The surface this binder covers is a patch of β-sheet with short loop segments at its edge. It offers small and greasy side chains, glycines with exposed backbone, a tryptophan, a histidine and, to one side, a positively charged arginine. It belongs to CyaY, a bacterial iron-sulfur cluster assembly protein related to frataxin. The binder is a nanobody, a single antibody domain that reaches its target through three loops, CDR1 to CDR3. Every structure and outcome described here was computed; none has been checked at the bench.

Target, CyaY: MNSHALDDSRYHTLADATFARIEQRLDDADLDFEVSGGVLTIEMDDGSKIILNRQPPVHEIWLAAKSGGFHFAWDGERWFSKRESASLDELLHRCIRLQGGPELGAP

Starting nanobody: QVQLQESGGGTVQPGGSLKLSCSAAPELFSRLRIMGWFRQAPGQEREFVAGILLIVGATYYADSVKGRFTISRDNAMNAVYLQMNSVKAEDTAVYYCAAGLRFGYVEEEKYYDYWGQGTQVTVSS

Predicted complex (target, then binder):
Amino acid sequence: MNSHALDDSRYHTLADATFARIEQRLDDADLDFEVSGGVLTIEMDDGSKIILNRQPPVHEIWLAAKSGGFHFAWDGERWFSKRESASLDELLHRCIRLQGGPELGAP
Amino acid sequence: QVQLQESGGGTVQPGGSLKLSCSAAPELFSRLRIMGWFRQAPGQEREFVAGILLIVGATYYADSVKGRFTISRDNAMNAVYLQMNSVKAEDTAVYYCAAGLRFGYVEEEKYYDYWGQGTQVTVSS
Repeated sequence: MNSHALDDSRYHTLADATFARIEQRLDDADLDFEVSGGVLTIEMDDGSKIILNRQPPVHEIWLAAKSGGFHFAWDGERWFSKRESASLDELLHRCIRLQGGPELGAP
Repeated sequence: QVQLQESGGGTVQPGGSLKLSCSAAPELFSRLRIMGWFRQAPGQEREFVAGILLIVGATYYADSVKGRFTISRDNAMNAVYLQMNSVKAEDTAVYYCAAGLRFGYVEEEKYYDYWGQGTQVTVSS
């Protein structure tokens, strides 16, 4: 029996912590980004963008990049995409690298 | 009310080219996150052809059209295009433009909120 099902309040707590951590990683890597209305937009040097946004009704985080769009759900330990068999941190790093960005430090 | 306006359909010879257009009102287009083209031949299920993640520019193609079709966007005209080159008889179908308000997997119809009425493409020898 799953006594730890994700509710709206816990979803927001986890998502907020995740976005704050990602913003710090981007800042440490000297990447430009802006946040507006719950959407994080990363501005790559080549003019391309990478977008992260919350999706509260389904308790997900969405990532959109030149290489594709990806959905992540909390699995009890991390934000994970079953379709891509990868975590949010892994795919974000991959997308940044593919669009000419730097290595990010460890999550 | 018509939310998406398709144009450009018609008859083309095998090996020829055709360009389809899909436009939306400016206020709708600014909110869209995905757009795509699907097609349906008589007696067949509607299938994905090509899609684009708006803003970020990622594009996707069904295997059957890769290398022959190109999807592109025109933000000034609030539109996307499907350039169809080297067309084949199996490309004959009604082509539908679709658009969605959220990012999602462009090949899956469930992510699309608006659908055009369809435009016929006929490849005849």

Residues are numbered sequentially along each chain, not by an antibody scheme. In the starting model, CDR2 residues L53, I55 and V56 lay against target residues G68, I51, A64 and A65, while the Y60 side chain hydrogen-bonded to the backbone of G69. In CDR3, F103 covered I51, W62 and A64; Y105 and Y111 sat against H71, with Y105 also meeting R83; E107 and E108 both formed salt bridges with R83. This design was the first template. Each trial altered the current template, which was replaced only when a variant was predicted to be better.

## Trial 1: A58→F

Binder residue A58, in CDR2, lay lightly against target residues A65, K66, S67 and G68. The change put a large aromatic ring in place of a single methyl group. The variant was predicted to bind worse, so the template stayed as it was. The new ring had no reliably modelled position, and its bulk may have been hard to accommodate in this setting.

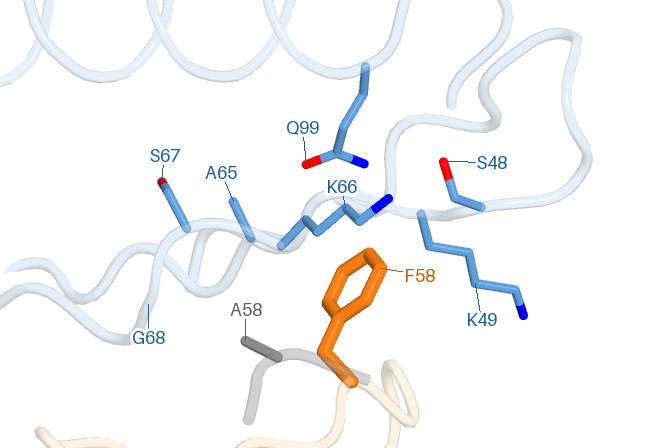
A58→F on the binder (old side chain gray, new one orange), near target residues A65, K66, S67 and G68 (blue). Only one of the repeated predictions is pictured each time, with dashes for its possible hydrogen bonds; the discussion ignores those that don't recur across predictions.

## Trial 2: R102→I and E108→W

Both residues are in CDR3. R102 made only slight contact with the target's Q55, and E108 formed a salt bridge with R83. The predicted effect of the paired change was negative, and the template was kept. Neither new side chain was placed dependably, so the contacts do not explain the result, nor can it be assigned to one change.

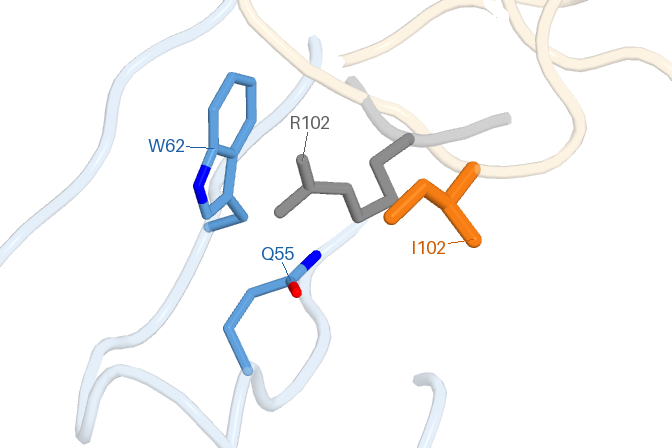
R102→I on the binder, near target residues Q55 and W62.

## Trial 3: R102→N

Here position 102 was altered alone, from a long, charged arginine to a short, neutral, polar asparagine. The old residue only brushed Q55. The modelled interface improved, and the N102 variant became the new template. Yet N102 also only grazed Q55, so the contacts leave the gain largely unexplained.

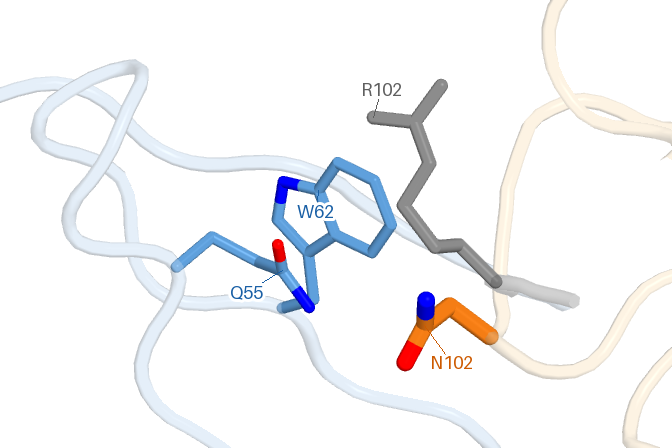
R102→N on the binder, near target residues Q55 and W62.

## Trial 4: L53→P and G104→S

L53, in CDR2, rested on the target's G68. G104, in CDR3, came lightly up to W62 and H71. With both changed, the variant greatly underperformed the template in silico and was dropped. Neither new residue had a trustworthy position. Proline stiffens a backbone and glycine loosens one, so altered loop shape is a plausible cause, though the two changes cannot be separated.

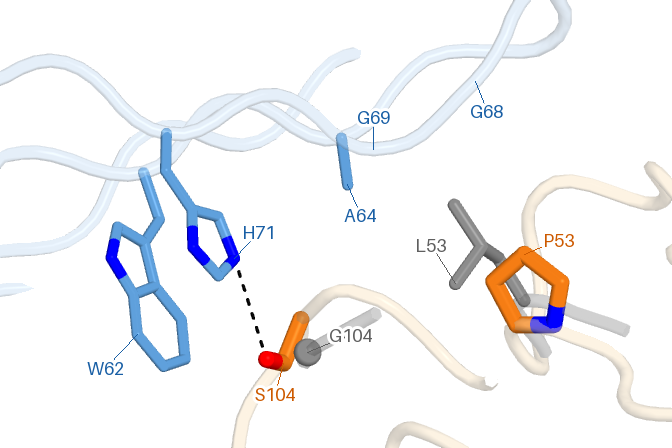
L53→P and G104→S on the binder, near target residues W62, G68 and H71.

## Trial 5: F103→T and Y105→E

In CDR3 of the template, F103 covered the target's I51 and A64, while Y105 lay against H71 and R83. Replacing both aromatics gave a variant predicted to bind far worse, and the template held. The model could not settle either new side chain. Glutamate's charge is opposite to that of R83, but this evidently did not make up for the pair's losses, probably including much aromatic surface.

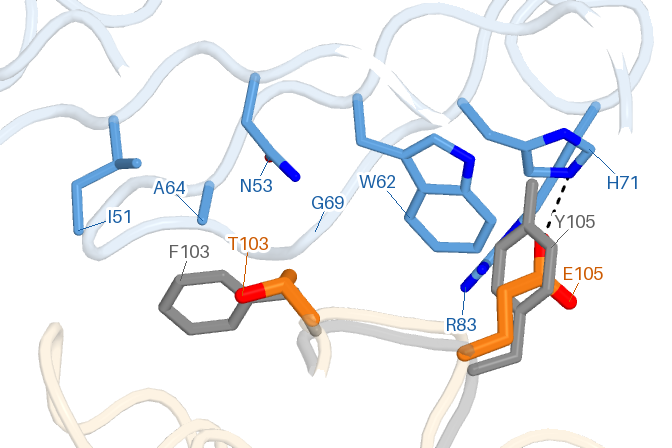
F103→T and Y105→E on the binder, near target residues I51, A64, H71 and R83.

## Trial 6: V56→I and Y60→E

These are CDR2 positions. V56 nestled against the target's I51, A64 and A65; the Y60 side chain hydrogen-bonded to the backbone of G69. The modelled interface deteriorated, and the template was retained. I56 kept its neighbors and added K49, and binder Y111 gained a hydrogen bond to H71, but E60 held no steady target contact. The lost hydrogen bond may have mattered, though the pair leaves this open.

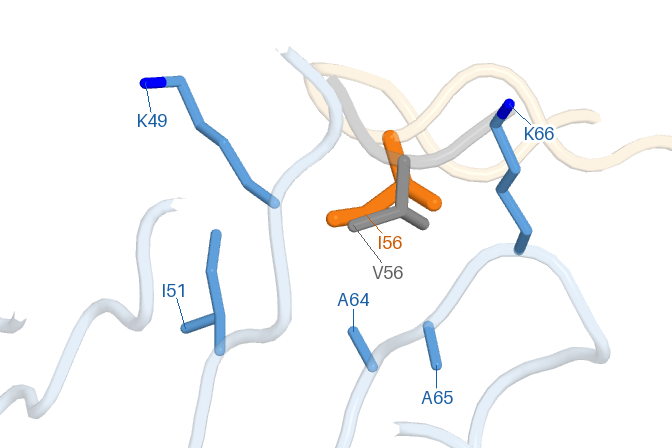
V56→I on the binder, near target residues K49, I51, A64 and A65.

## Trial 7: L53→A and I55→T

L53 covered the target's G68, and I55 sat over K49 and I51. Both changes trimmed hydrophobic side chains in CDR2. The predicted effect was strongly negative, leaving the template in place. Neither replacement was positioned with any certainty. Less greasy surface facing the target is a likely reason, but the share due to each change is unknown.

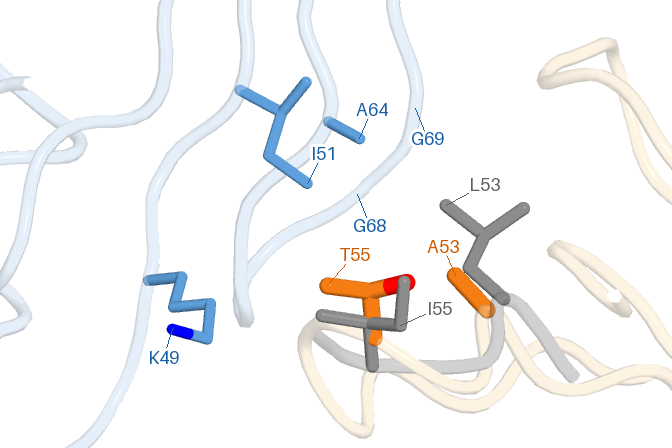
L53→A and I55→T on the binder, near target residues K49, I51 and G68.

## Trial 8: N102→T and G104→L

In CDR3, N102 touched the target's Q55 lightly, and G104 did the same with W62 and H71. The changes gave 102 a different small polar group and 104 a bulky hydrophobic one. The variant was predicted to bind much worse than the template, which was kept. Both new side chains lacked a dependable position. Leucine's bulk in place of glycine may have disturbed the loop, but N102→T could also have contributed.

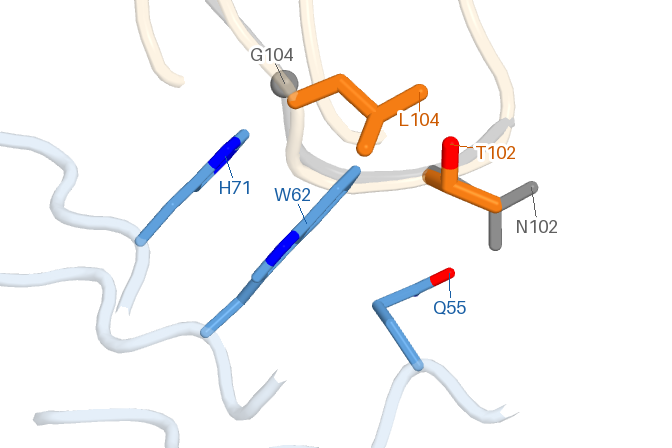
N102→T and G104→L on the binder, laid onto the earlier design's pose, near target residues Q55, W62 and H71.

## Trial 9: V56→I

This trial tested the valine-to-isoleucine change alone. V56 again lay against the target's I51, A64 and A65. The variant underperformed in silico, and the template was unchanged. I56 reached more of the target, adding K49 and K66; A58 also met K66, and the Y60 hydrogen bond moved from the backbone of G69 to that of G68. More contact did not mean a better prediction; the slightly larger side chain may simply fit less well.

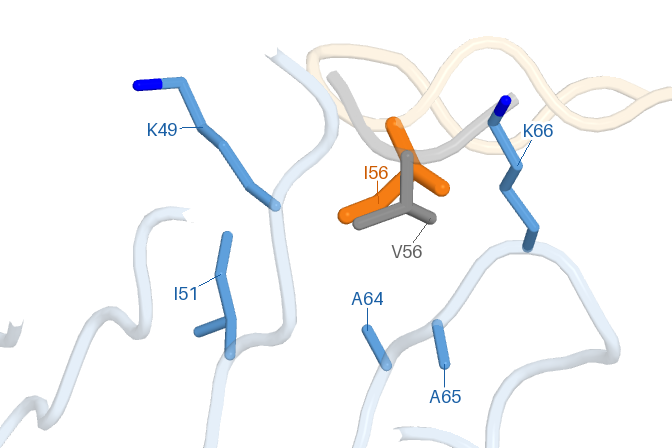
V56→I on the binder, near target residues K49, I51, A64, A65 and K66.

## Trial 10: A58→F and Y60→D

A58 made faint contact with the target's A65, K66, S67 and G68, and the Y60 side chain hydrogen-bonded to the backbone of G69. This pair outperformed the template in silico and became the new one. F58 now lay across K66, S67 and G68, while D60 had no steady partner. The ring's larger contact surface may have outweighed the lost hydrogen bond. Because A58→F alone had fared worse in the starting design, its value seems to depend on its surroundings, and the credit here belongs to the pair.

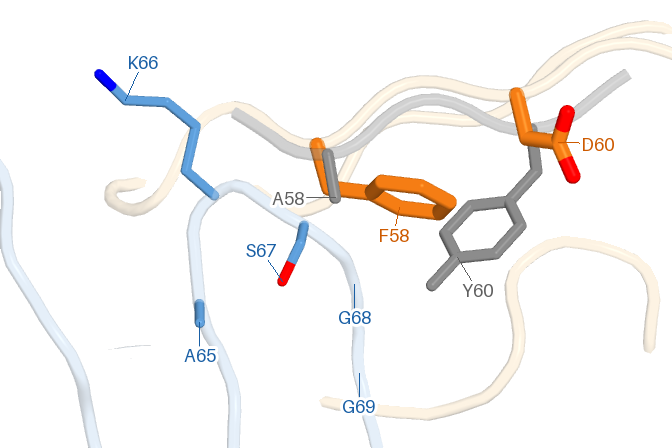
A58→F and Y60→D on the binder, near target residues K66, S67, G68 and G69.

## Trial 11: F58→A and N102→L

In the template, F58 covered the target's K66, S67 and G68. N102 hydrogen-bonded to Q55 and rested on W62. Changing both gave a variant predicted to bind worse, so the template stood. A58 kept only K66, and L102 kept W62 but not the hydrogen bond to Q55. Lost aromatic surface and lost polarity are both reasonable causes, and this trial cannot rank them.

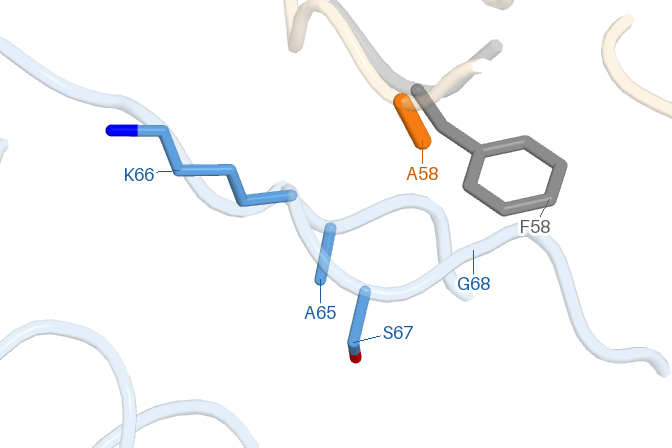
F58→A on the binder, near target residues K66, S67 and G68.

## Trial 12: E107→D and Y111→K

Both positions are in CDR3. E107 formed a salt bridge with the target's R83, and Y111 lay against W62 and H71, with a hydrogen bond to H71. The predicted effect was negative, and the template was not replaced. D107 had no steady contact, and K111 touched W62 alone. Aspartate carries the same charge on a shorter side chain, which may be why the salt bridge was lost.

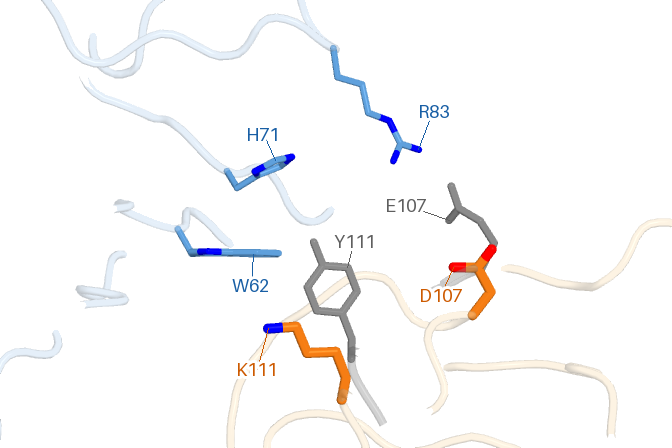
E107→D and Y111→K on the binder, near target residues W62, H71 and R83.

## Trial 13: I34→M and E108→Q

I34, in CDR1, had no steady target contact; E108, in CDR3, formed a salt bridge with R83. The modelled interface improved, and this variant became the new template. M34 still met nothing on the target, and Q108 only skimmed R83. The contacts therefore do not explain the gain. With E107 still bridging R83, a second acid may have been dispensable.

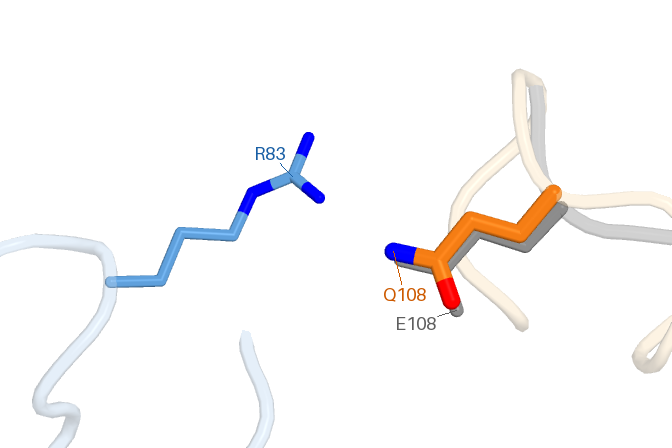
E108→Q on the binder, near target residue R83.

## Trial 14: Y105→K and E107→Q

The Y105 side chain hydrogen-bonded to the backbone of the target's H71 and lay against H71 and R83, while E107 formed a salt bridge with R83. The variant was predicted to bind far worse, and the template remained. K105 still touched H71 but brought a positive charge close to R83, and Q107 had no steady contact. N102 lost its contacts with Q55 and W62, and F103 its backbone hydrogen bond to H71. Repulsion between like charges, with the acid gone, is a likely contributor.

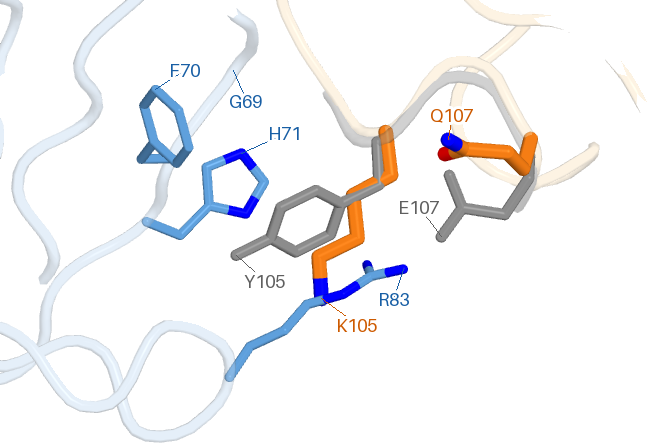
Y105→K and E107→Q on the binder, near target residues H71 and R83.

## Trial 15: F58→A and F103→L

F58 spread over the target's K66, S67 and G68. F103 covered I51 and A64, and its backbone hydrogen-bonded to H71. With both rings replaced, the modelled interface deteriorated sharply, and the template was kept. A58 touched K66 and G68; L103 met W62 and A64 but lost I51 and the backbone hydrogen bond. N102 also lost its hydrogen bond to Q55. The loss of two aromatic surfaces probably contributed.

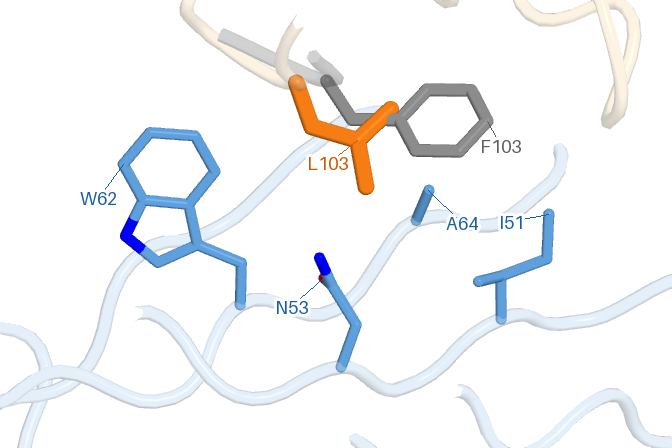
F103→L on the binder, near target residues I51, W62 and A64.

## Trial 16: Y111→F

This change removed only a hydroxyl group. Y111 had rested against the target's W62 and H71. The variant was predicted to bind worse, and the template stayed. F111 kept H71 but no longer met W62. Since nothing else was altered, the result suggests that the tyrosine's polar hydroxyl is useful here.

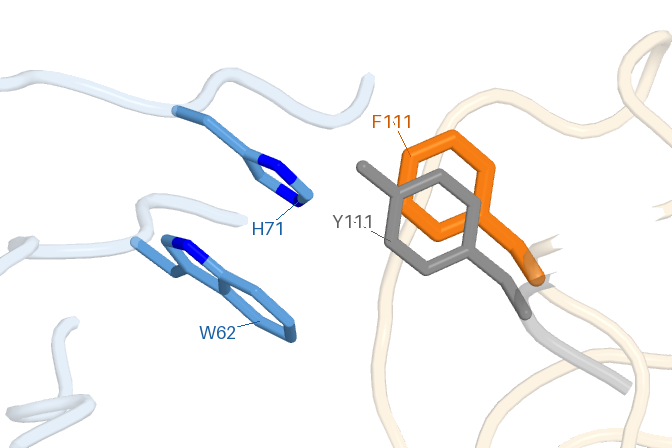
Y111→F on the binder, near target residues W62 and H71.

## Trial 17: F58→T and Y105→W

F58 lay over the target's K66, S67 and G68; the Y105 side chain hydrogen-bonded to the backbone of H71 and also covered H71 and R83. The pair greatly underperformed in silico, and the template was retained. T58 touched K66 and hydrogen-bonded to the backbone of A65 and K66. W105 still covered H71 and R83 but lacked the hydrogen bond, and F103 lost its own to H71. The new polar contacts evidently did not offset the pair's losses.

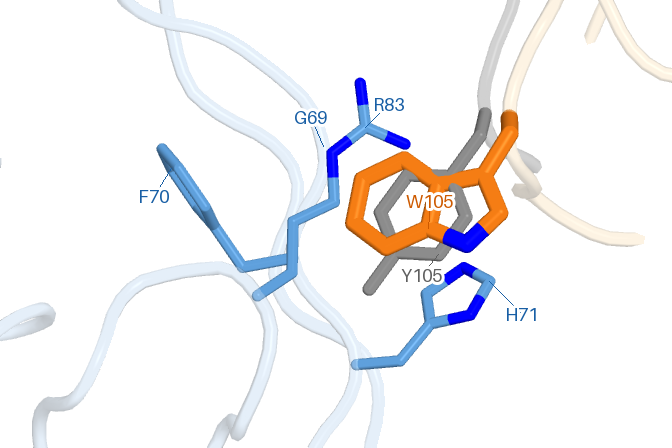
Y105→W on the binder, near target residues H71 and R83.

## The best design

The best design overall was the template set in trial 13, carrying I34→M, A58→F, Y60→D, R102→N and E108→Q. It was predicted to bind far better than the starting nanobody.

Best nanobody: QVQLQESGGGTVQPGGSLKLSCSAAPELFSRLRMMGWFRQAPGQEREFVAGILLIVGFTDYADSVKGRFTISRDNAMNAVYLQMNSVKAEDTAVYYCAAGLNFGYVEQEKYYDYWGQGTQVTVSS

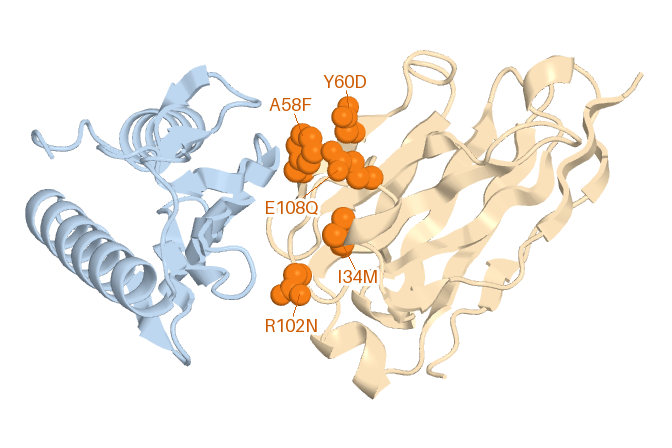
The whole complex, with the target in pale blue, the binder in pale orange, and the side chains that differ from the start as orange spheres.

## What this target wants from a binder

The predictions favor a hydrophobic CDR2 over the target's I51, A64, A65 and G68. Position 56 wants valine: isoleucine fared worse even alone. L53 and I55 are best left as greasy side chains, though they were tested only in pairs. At 58, phenylalanine over K66, S67 and G68 is favored in the later template, beside D60, but not in the original setting.

In CDR3, the predictions favor aromatics at 103, 105 and 111. F103 covers I51 and A64, and neither threonine nor leucine replaced it well. Y105 combines ring contact with a hydrogen bond to the backbone of H71; glutamate, lysine and tryptophan all appeared in much worse pairs. Y111 should keep its hydroxyl, the clearest of these lessons because phenylalanine was tried alone. Asparagine suits 102, near Q55 and W62, and glycine seems best left at 104.

R83 calls for one well-placed acid, glutamate at 107. Shortening or neutralizing it accompanied worse predictions, whereas glutamine was tolerated at 108. What to avoid, then, is positive charge near R83, trimmed hydrophobic or aromatic contacts, and bulk or stiffness added to the loops without a clear place for it. Where changes came in pairs, these lessons remain provisional.